# Reshaping a minibinder for a Morganella superinfection exclusion protein

The starting design is a 70-residue minibinder that rests a pair of strands, a helix and a loop against a superinfection exclusion protein from Morganella.

Target sequence: MDNEIYRPKLQVWHIPQIPGKAFNVDVESVTEAVKVMETLAAYDQFQYDNNIKPDYSNMNGLNIFNEIDQEYYSWDAECDLFYTDSPKDFLSLLIENNMTEDEFNKNHPAHYDFMRTTSLK

Starting binder: MKKLTLEFEKLKSPSGSSDRVRVTLFYDGEEYIYIFSEKQALAFKEFVLEYYGGDDDVDVDVNIRFKEEQ

Predicted structure:
């Protein structure tokens, strides 16, 4: 009941070319999400730079699964030190505040409770 | 000239906890649906306008639509 840290479902979405379908990747952390997002964007650039594809117009982001609504919502992070809706800026803010993602999750566990706790009452 | 249509529909969250915008992009006989926050939907709109704004063969049309409250 009281001993497990909630780990939300996180999913990167990446649109390699607009208009187009998003390519989705399940990830286990924001740190992993940023690595995936940067890798996918870098691969698009590589393909364009090497004439593998004629153009690209990419966009990506990170979603978090809301257990109450059973829908993916845009990920964000908030604590008393900062707010961000950018996974990349989150990692930079962690560094600026001498914090790891694991430390953030331990120090601000209630941040993710919002995505699994009903507020019907 | 091809027409690219963006339709925006603000969705209700049953939990009341987050904004969600359905963005429908119609282009060249295809339909693409995205679920974004309002901030992401605006960024996506600006990205589409910037990307296609220099293409004389594409006319971009933006429509904003909200469901009525019940």
């Amino acid at each position: 009941m009281d001993n497990e840290i909630y780990r939300p479902k996180l999913q990167v979405w990446h649109i390699p070319q607009i208009p187009g379908k998003a390519f989705n990747v399940d990830v286990e952390s924001v740190t992993e999400a940023v690595k995936v997002m940067e890798t996918l964007a870098a691969y698009d650039q590589f393909q364009y730079d090497n004439n593998i594809k004629p153009d690209y117009s990419n966009m990506n982001g990170l979603n978090i699964f809301n257990e109450i609504d059973q829908e993916y919502y845009s990920w964000d992070a908030e604590c008393d030190l900062f707010y961000t809706d950018s996974p990349k800026d989150f990692l930079s803010l962690l560094i600026e505040n001498n914090m790891t993602e694991d430390e953030f999750n331990k120090n601000h566990p209630a941040h993710y409770d919002f995505m699994r706790t009903t507020s019907l009452k | 000239m091809k027409k690219l249509t963006l339709e925006f529909e603000k969705l209700k969250s049953p939990s009341g906890s987050s904004d969600r915008v359905r963005v429908t992009l119609f282009y060249d006989g295809e339909e693409y649906i995205y679920i974004f926050s309002e901030k992401q939907a605006l960024a996506f709109k600006e990205f589409v306008l910037e990307y296609y704004g220099g293409d004389d063969d594409v006319d971009v049309d933006v429509n904003i639509r909200f469901k009525e409250e019940q």

Every structure and outcome here is computed, not measured in an experiment.

On the binder's strands, Leu25, Tyr27 and Tyr32 gather around target Pro19, while Tyr34 and Phe36 meet target Ile15 and Trp13, respectively. From the binder's helix, Phe44 and Phe47 cover target Ile18 and Met59. A serine-rich binder loop, spanning Ser13 to Ser18, lies along target Asp69 and Tyr73.

Each variant is built from and compared with the baseline, meaning the best design so far. Mutations always refer to the binder.

## 1. Phe36Trp/Phe44Ala

The binder is modified through Phe36Trp/Phe44Ala, and its predicted affinity falls. In the baseline, Phe36 on the third strand touches target Trp13, and Phe44 on the helix meets target Ile18 and Met59. The variant has no reliable pose to inspect. Tryptophan may crowd its site, or alanine may leave a hydrophobic gap.

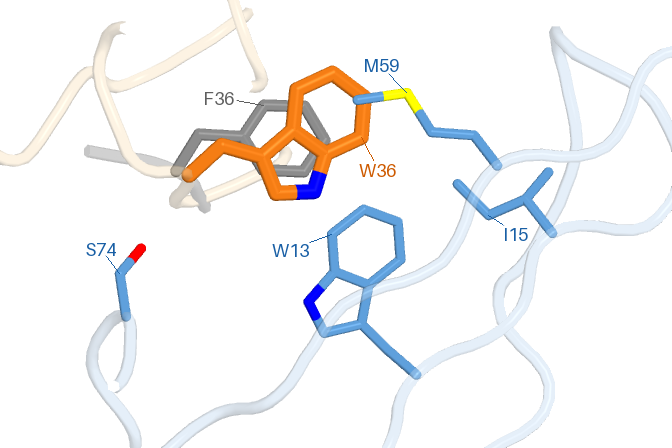
Phe36Trp, with the old side chain in gray, the new one in orange, and target Trp13, Ile15, Met59 and Ser74 in blue. Throughout, dashed lines are the polar contacts of just the one model drawn; the discussion ignores those that don't recur across predictions.

## 2. Tyr27Glu/Phe36Leu

Tyr27Glu/Phe36Leu seems to diminish predicted affinity. Both mutations remove aromatic rings from the strands, where Tyr27 lies against target Pro19 and Phe36 against target Trp13. A charged glutamate is plausibly a poor partner for proline, and leucine lacks a ring's flat face, but the binder's placement is too uncertain to confirm either idea.

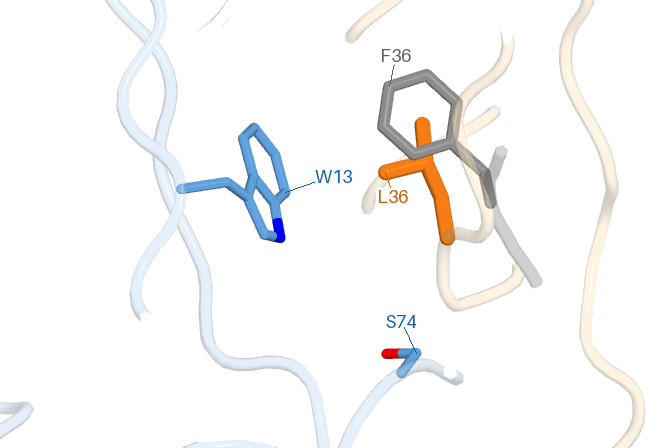
Phe36Leu beside target Trp13 and Ser74.

## 3. Lys39His/Phe44Arg

With the starting design still the baseline, Lys39His/Phe44Arg lowers computed affinity. On the helix, Lys39 forms a salt bridge with target Asp85 that a mostly neutral histidine is unlikely to preserve. Arginine brings a charge to where Phe44 covers hydrophobic target Ile18 and Met59. Either could be costly, and no dependable pose emerges.

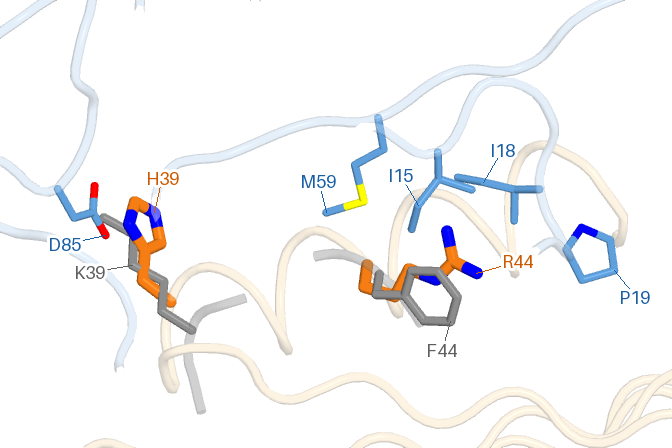
Lys39His and Phe44Arg with target Ile15, Ile18, Pro19, Met59 and Asp85.

## 4. Tyr34Leu/Lys39His/Phe47Tyr

Basically, Tyr34Leu/Lys39His/Phe47Tyr pushes predicted binding downward. On the third strand, Tyr34 touches target Ile15 and hydrogen-bonds to the backbone of target Gly20, a bond that leucine's side chain cannot make. The variant also risks the salt bridge to target Asp85 and adds a hydroxyl to the ring beside target Ile18 and Met59. Its pose is unresolved, and no single mutation can take the blame.

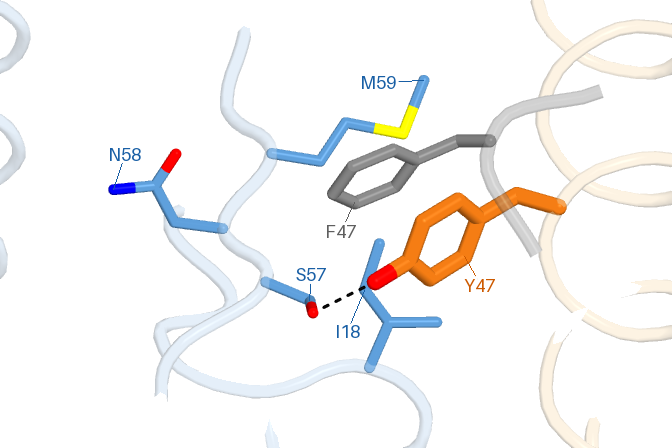
Phe47Tyr among target Ile18, Ser57, Asn58 and Met59.

## 5. Ser18Lys/Leu25Ile

According to the prediction, the Ser18Lys/Leu25Ile variant binds better than the baseline. In the loop, Ser18 leans on target Tyr73, whereas the longer, positively charged lysine forms a salt bridge with target Asp76. On the second strand, isoleucine keeps leucine's contact with target Pro19. The new charge pair is the likelier explanation, although neither mutation is tested alone. Both carry forward into the new baseline.

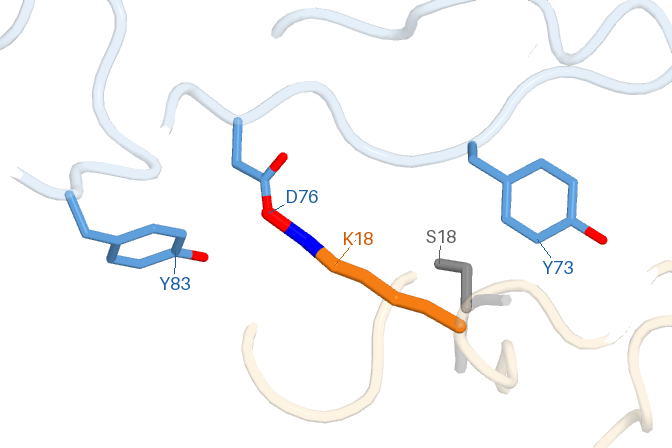
Ser18Lys with target Tyr73, Asp76 and Tyr83.

## 6. Ser15Asp/Lys18Glu

All told, the Ser15Asp/Lys18Glu variant is predicted to bind more weakly. Glu18 puts a negative charge beside target Asp76, where lysine made a salt bridge. Asp15 gives up serine's hydrogen bonds to target Asp69 and only grazes target Phe114 and Leu120, while binder Ser13 lets go of target Asp69 and Tyr73. An acidic loop is probably a poor match for this acidic surface.

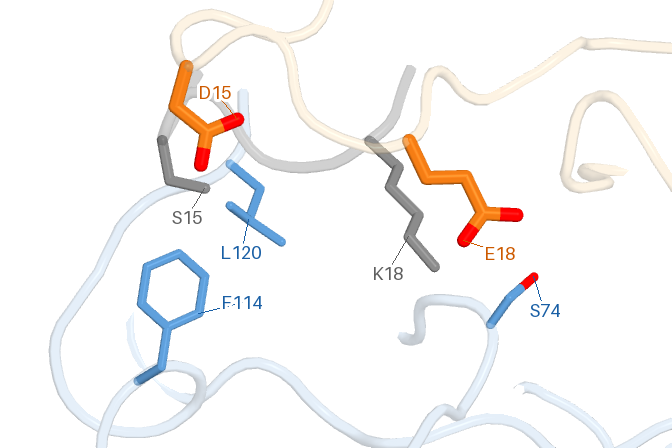
Ser15Asp and Lys18Glu near target Ser74, Phe114 and Leu120, with the old binder overlaid on the new pose.

## 7. Ser15Tyr/Lys39Tyr/Phe44Tyr

Here the binder takes on Ser15Tyr/Lys39Tyr/Phe44Tyr, and its predicted affinity holds roughly steady. Tyr15 has no lasting contact, Tyr39 merely brushes target Asp85, and Tyr44 still covers target Ile18 and Met59. The pose shifts: binder Ser13 loses its partners, while binder Leu4, Pro14 and Lys18 pick up target Pro19, Thr118 and Tyr83, respectively. These gains may offset the lost hydrogen bonds and salt bridge. The baseline stays as it is.

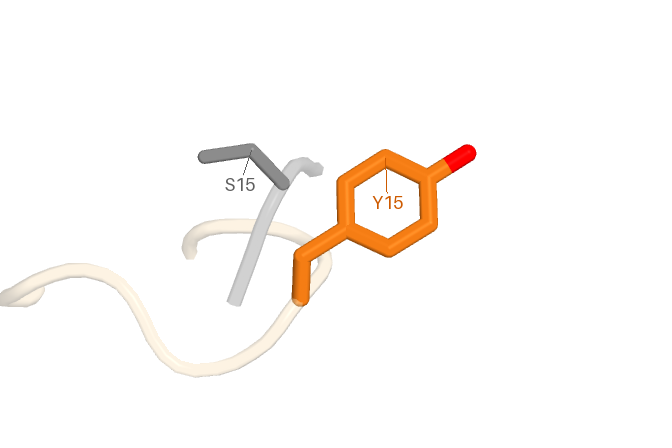
Ser15Tyr, with the old binder overlaid on the new pose and no target residue close enough to draw.

## 8. Gly16Ser

Gly16Ser seems to leave predicted affinity intact. The loop glycine only skims target Phe114, and serine finds no steady partner. Neighboring loop residues shed some contacts with target Asp69 and Tyr73 at little apparent cost, suggesting that those contacts are dispensable. The variant is set aside.

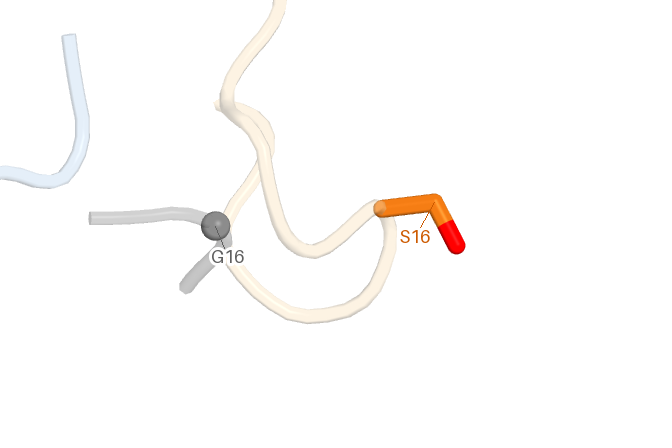
Gly16Ser, with the old binder superimposed on the new pose and no target residue in range.

## 9. Ser15Lys/Gln40Asp/Phe44Leu

Ser15Lys/Gln40Asp/Phe44Leu keeps computed affinity near baseline. Lys15 hardly reaches target Phe114, and the hydrogen bonds from binder positions 13 and 15 disappear. On the helix, Asp40 trades glutamine's hydrogen bond to target Ser74 for contact with target Trp13 and Met59. Leu44 still meets target Ile18 and Met59, so a ring appears optional there. The baseline is unchanged.

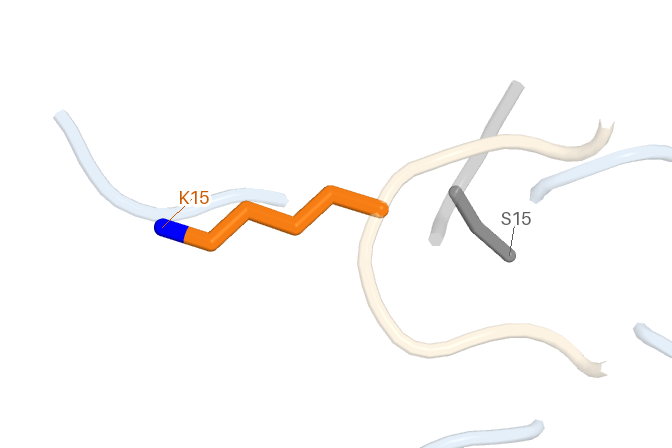
Ser15Lys, with the old binder laid over the new pose and no target residue near enough to show.

## 10. Tyr34Val

Put simply, Tyr34Val pushes predicted binding sharply downward. This lone mutation isolates the strand tyrosine that rests on target Ile15 and hydrogen-bonds to the backbone of target Gly20. Valine suits a strand but has neither the reach nor the hydroxyl, which probably explains the loss. The binder can no longer be placed with confidence.

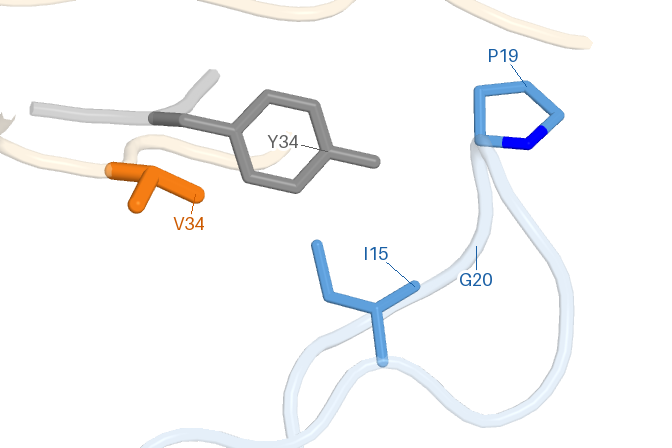
Tyr34Val beside target Ile15, Pro19 and Gly20.

## 11. Ser13Lys/Lys39Ile

The prediction has Ser13Lys/Lys39Ile binding worse than the baseline. In the loop, Lys13 swaps serine's hydrogen bonds to target Asp69 and Tyr73 for a salt bridge with target Glu71. Binder Pro14 and Ser15 lose contacts, though Ser17 gains a hydrogen bond to target Asp69. On the helix, Ile39 cannot keep the salt bridge to target Asp85. Variant 7 tolerates similar losses, so the contacts do not fully explain this drop.

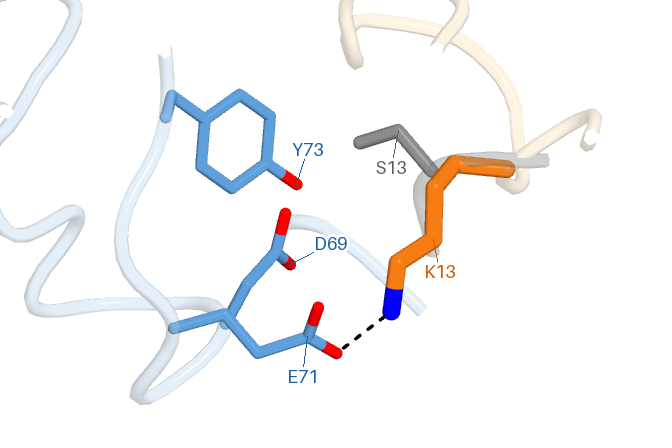
Ser13Lys with target Asp69, Glu71 and Tyr73.

## 12. Ser17Val

Overall, the Ser17Val variant is expected to bind much like the baseline. Valine keeps this loop position against target Tyr73 and Phe114 and adds target Met115. The extra hydrophobic contact brings no clear benefit, and the mutation is not kept.

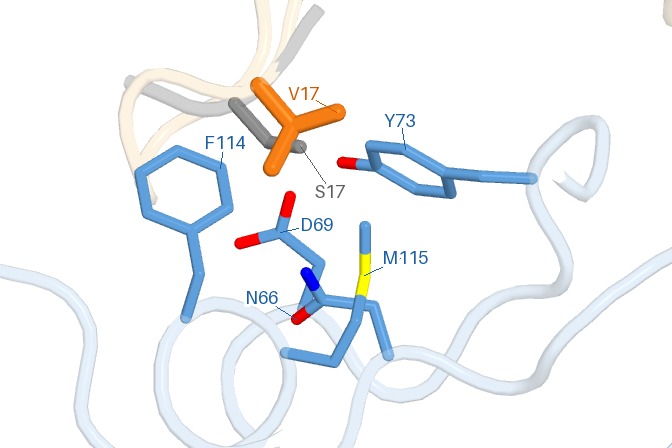
Ser17Val among target Asn66, Asp69, Tyr73, Phe114 and Met115.

## 13. Ser15Lys/Lys18Gln

The binder is altered by Ser15Lys/Lys18Gln, and its modelled affinity falls. Gln18 still reaches target Asp76, but with a hydrogen bond in place of the salt bridge. Lys15 only brushes target Phe114, and binder Ser13 releases target Asp69 and Tyr73. Since variant 9 accommodates Ser15Lys, the missing charge at position 18 is the stronger suspect.

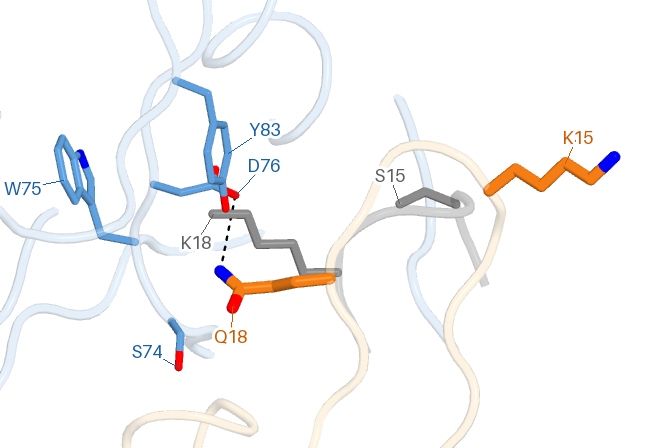
Ser15Lys and Lys18Gln with target Ser74, Trp75, Asp76 and Tyr83, the old binder overlaid on the new pose.

## 14. Ser17Asn/Tyr51His

Ser17Asn/Tyr51His appears to leave computed affinity about the same. In the loop, Asn17 retains target Tyr73 but loses target Phe114. On the helix, His51 drops tyrosine's hydrogen bond to target Asp55 and makes no stable replacement. Neither lost contact seems essential here, and neither mutation is kept.

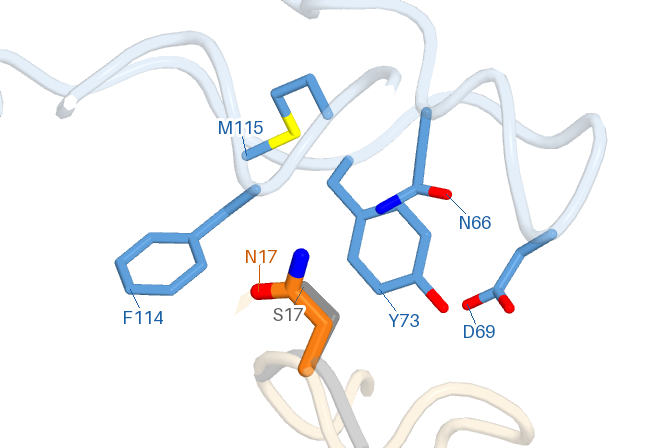
Ser17Asn among target Asn66, Asp69, Tyr73, Phe114 and Met115.

## 15. Lys18Ala/Phe36Met/Gln40Leu

Against the baseline, Lys18Ala/Phe36Met/Gln40Leu greatly lowers predicted affinity. It removes the loop charge that pairs with target Asp76, the strand ring against target Trp13 and the helix amide that bonds to target Ser74. No trustworthy pose remains. The losses may compound, but their shares cannot be separated.

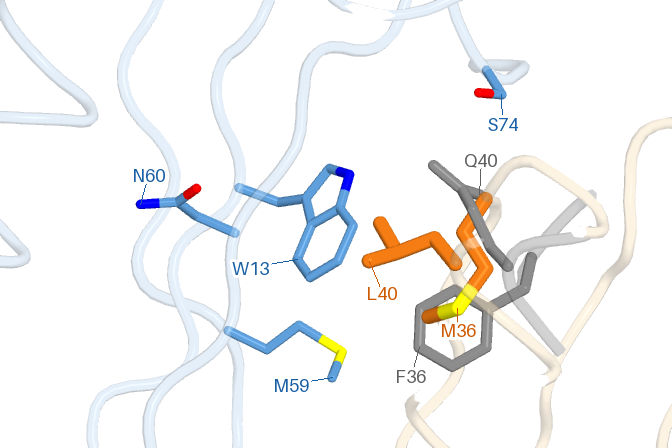
Phe36Met and Gln40Leu with target Trp13, Met59, Asn60 and Ser74.

## 16. Phe47Lys

In short, Phe47Lys pushes predicted binding sharply upward. The helix phenylalanine lies against target Ile18 and Ser57. Lysine keeps the Ile18 contact, settles against target Asn58 and hydrogen-bonds to its backbone. Nearby, binder Tyr51 gains contact with target Tyr56, and binder Tyr52 bonds to target Gln17.

Lysine probably suits this partly polar site because its carbon chain can cover hydrophobic surface while its amino group donates a hydrogen bond, which a phenyl ring cannot. Phe47Lys joins the baseline.

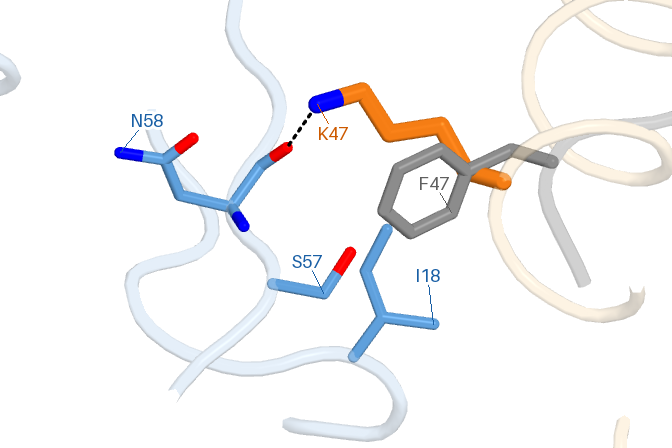
Phe47Lys beside target Ile18, Ser57 and Asn58.

## 17. Ser15Lys/Gly16Ser/Phe44Leu

According to the prediction, Ser15Lys/Gly16Ser/Phe44Leu binds better than the updated baseline. Lys15 abandons serine's hydrogen bonds to target Asp69 and just skims target Phe114 and Leu120. Position 16 remains without a steady partner, and Leu44 preserves contact with target Ile18 and Met59. Meanwhile, binder Pro14 and Lys18 both gain contact with target Leu120, so a resettled loop may be responsible. Each mutation appears earlier in a neutral variant, suggesting that the benefit depends on their combination or on Lys47. All three are kept.

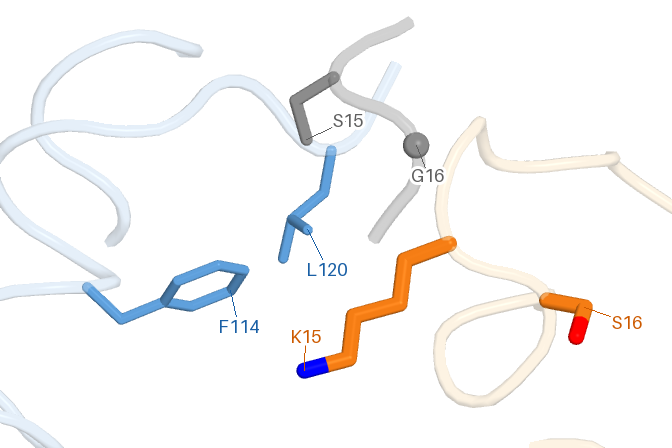
Ser15Lys and Gly16Ser near target Phe114 and Leu120, with the old binder overlaid on the new pose.

## What this target wants from a binder

The best design is variant 17, which carries Ser15Lys/Gly16Ser/Ser18Lys/Leu25Ile/Phe44Leu/Phe47Lys and is predicted to bind far better than the start.

Final binder: MKKLTLEFEKLKSPKSSKDRVRVTIFYDGEEYIYIFSEKQALALKEKVLEYYGGDDDVDVDVNIRFKEEQ

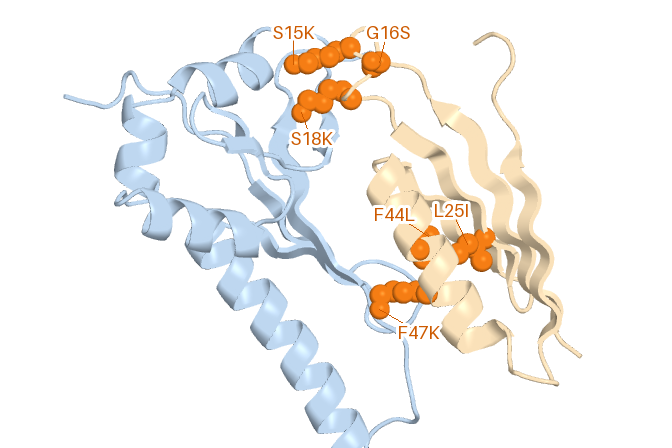
The final complex, with the target in pale blue, the binder in pale orange and the side chains that differ from the start as orange spheres.

The predictions favor aromatic side chains on the binder's strands. Tyr34, which reaches target Ile15 and the Gly20 backbone, has the clearest support. Phe36 against target Trp13 and Tyr27 against target Pro19 also look worth keeping, though they change only alongside other mutations.

On the helix, the predictions favor lysine at position 47, able both to cover target Ile18 and to bond to the backbone of target Asn58. Position 44 appears to need hydrophobic bulk against target Ile18 and Met59, whether from leucine, phenylalanine or tyrosine. In the loop, a positive charge at position 18 is favored opposite target Asp76, while positions 15 to 17 are more forgiving.

The predictions argue against shrinking Tyr34 and, less directly, against neutralizing or reversing the charge of Lys18, replacing Phe36, or putting a tiny or charged side chain at position 44.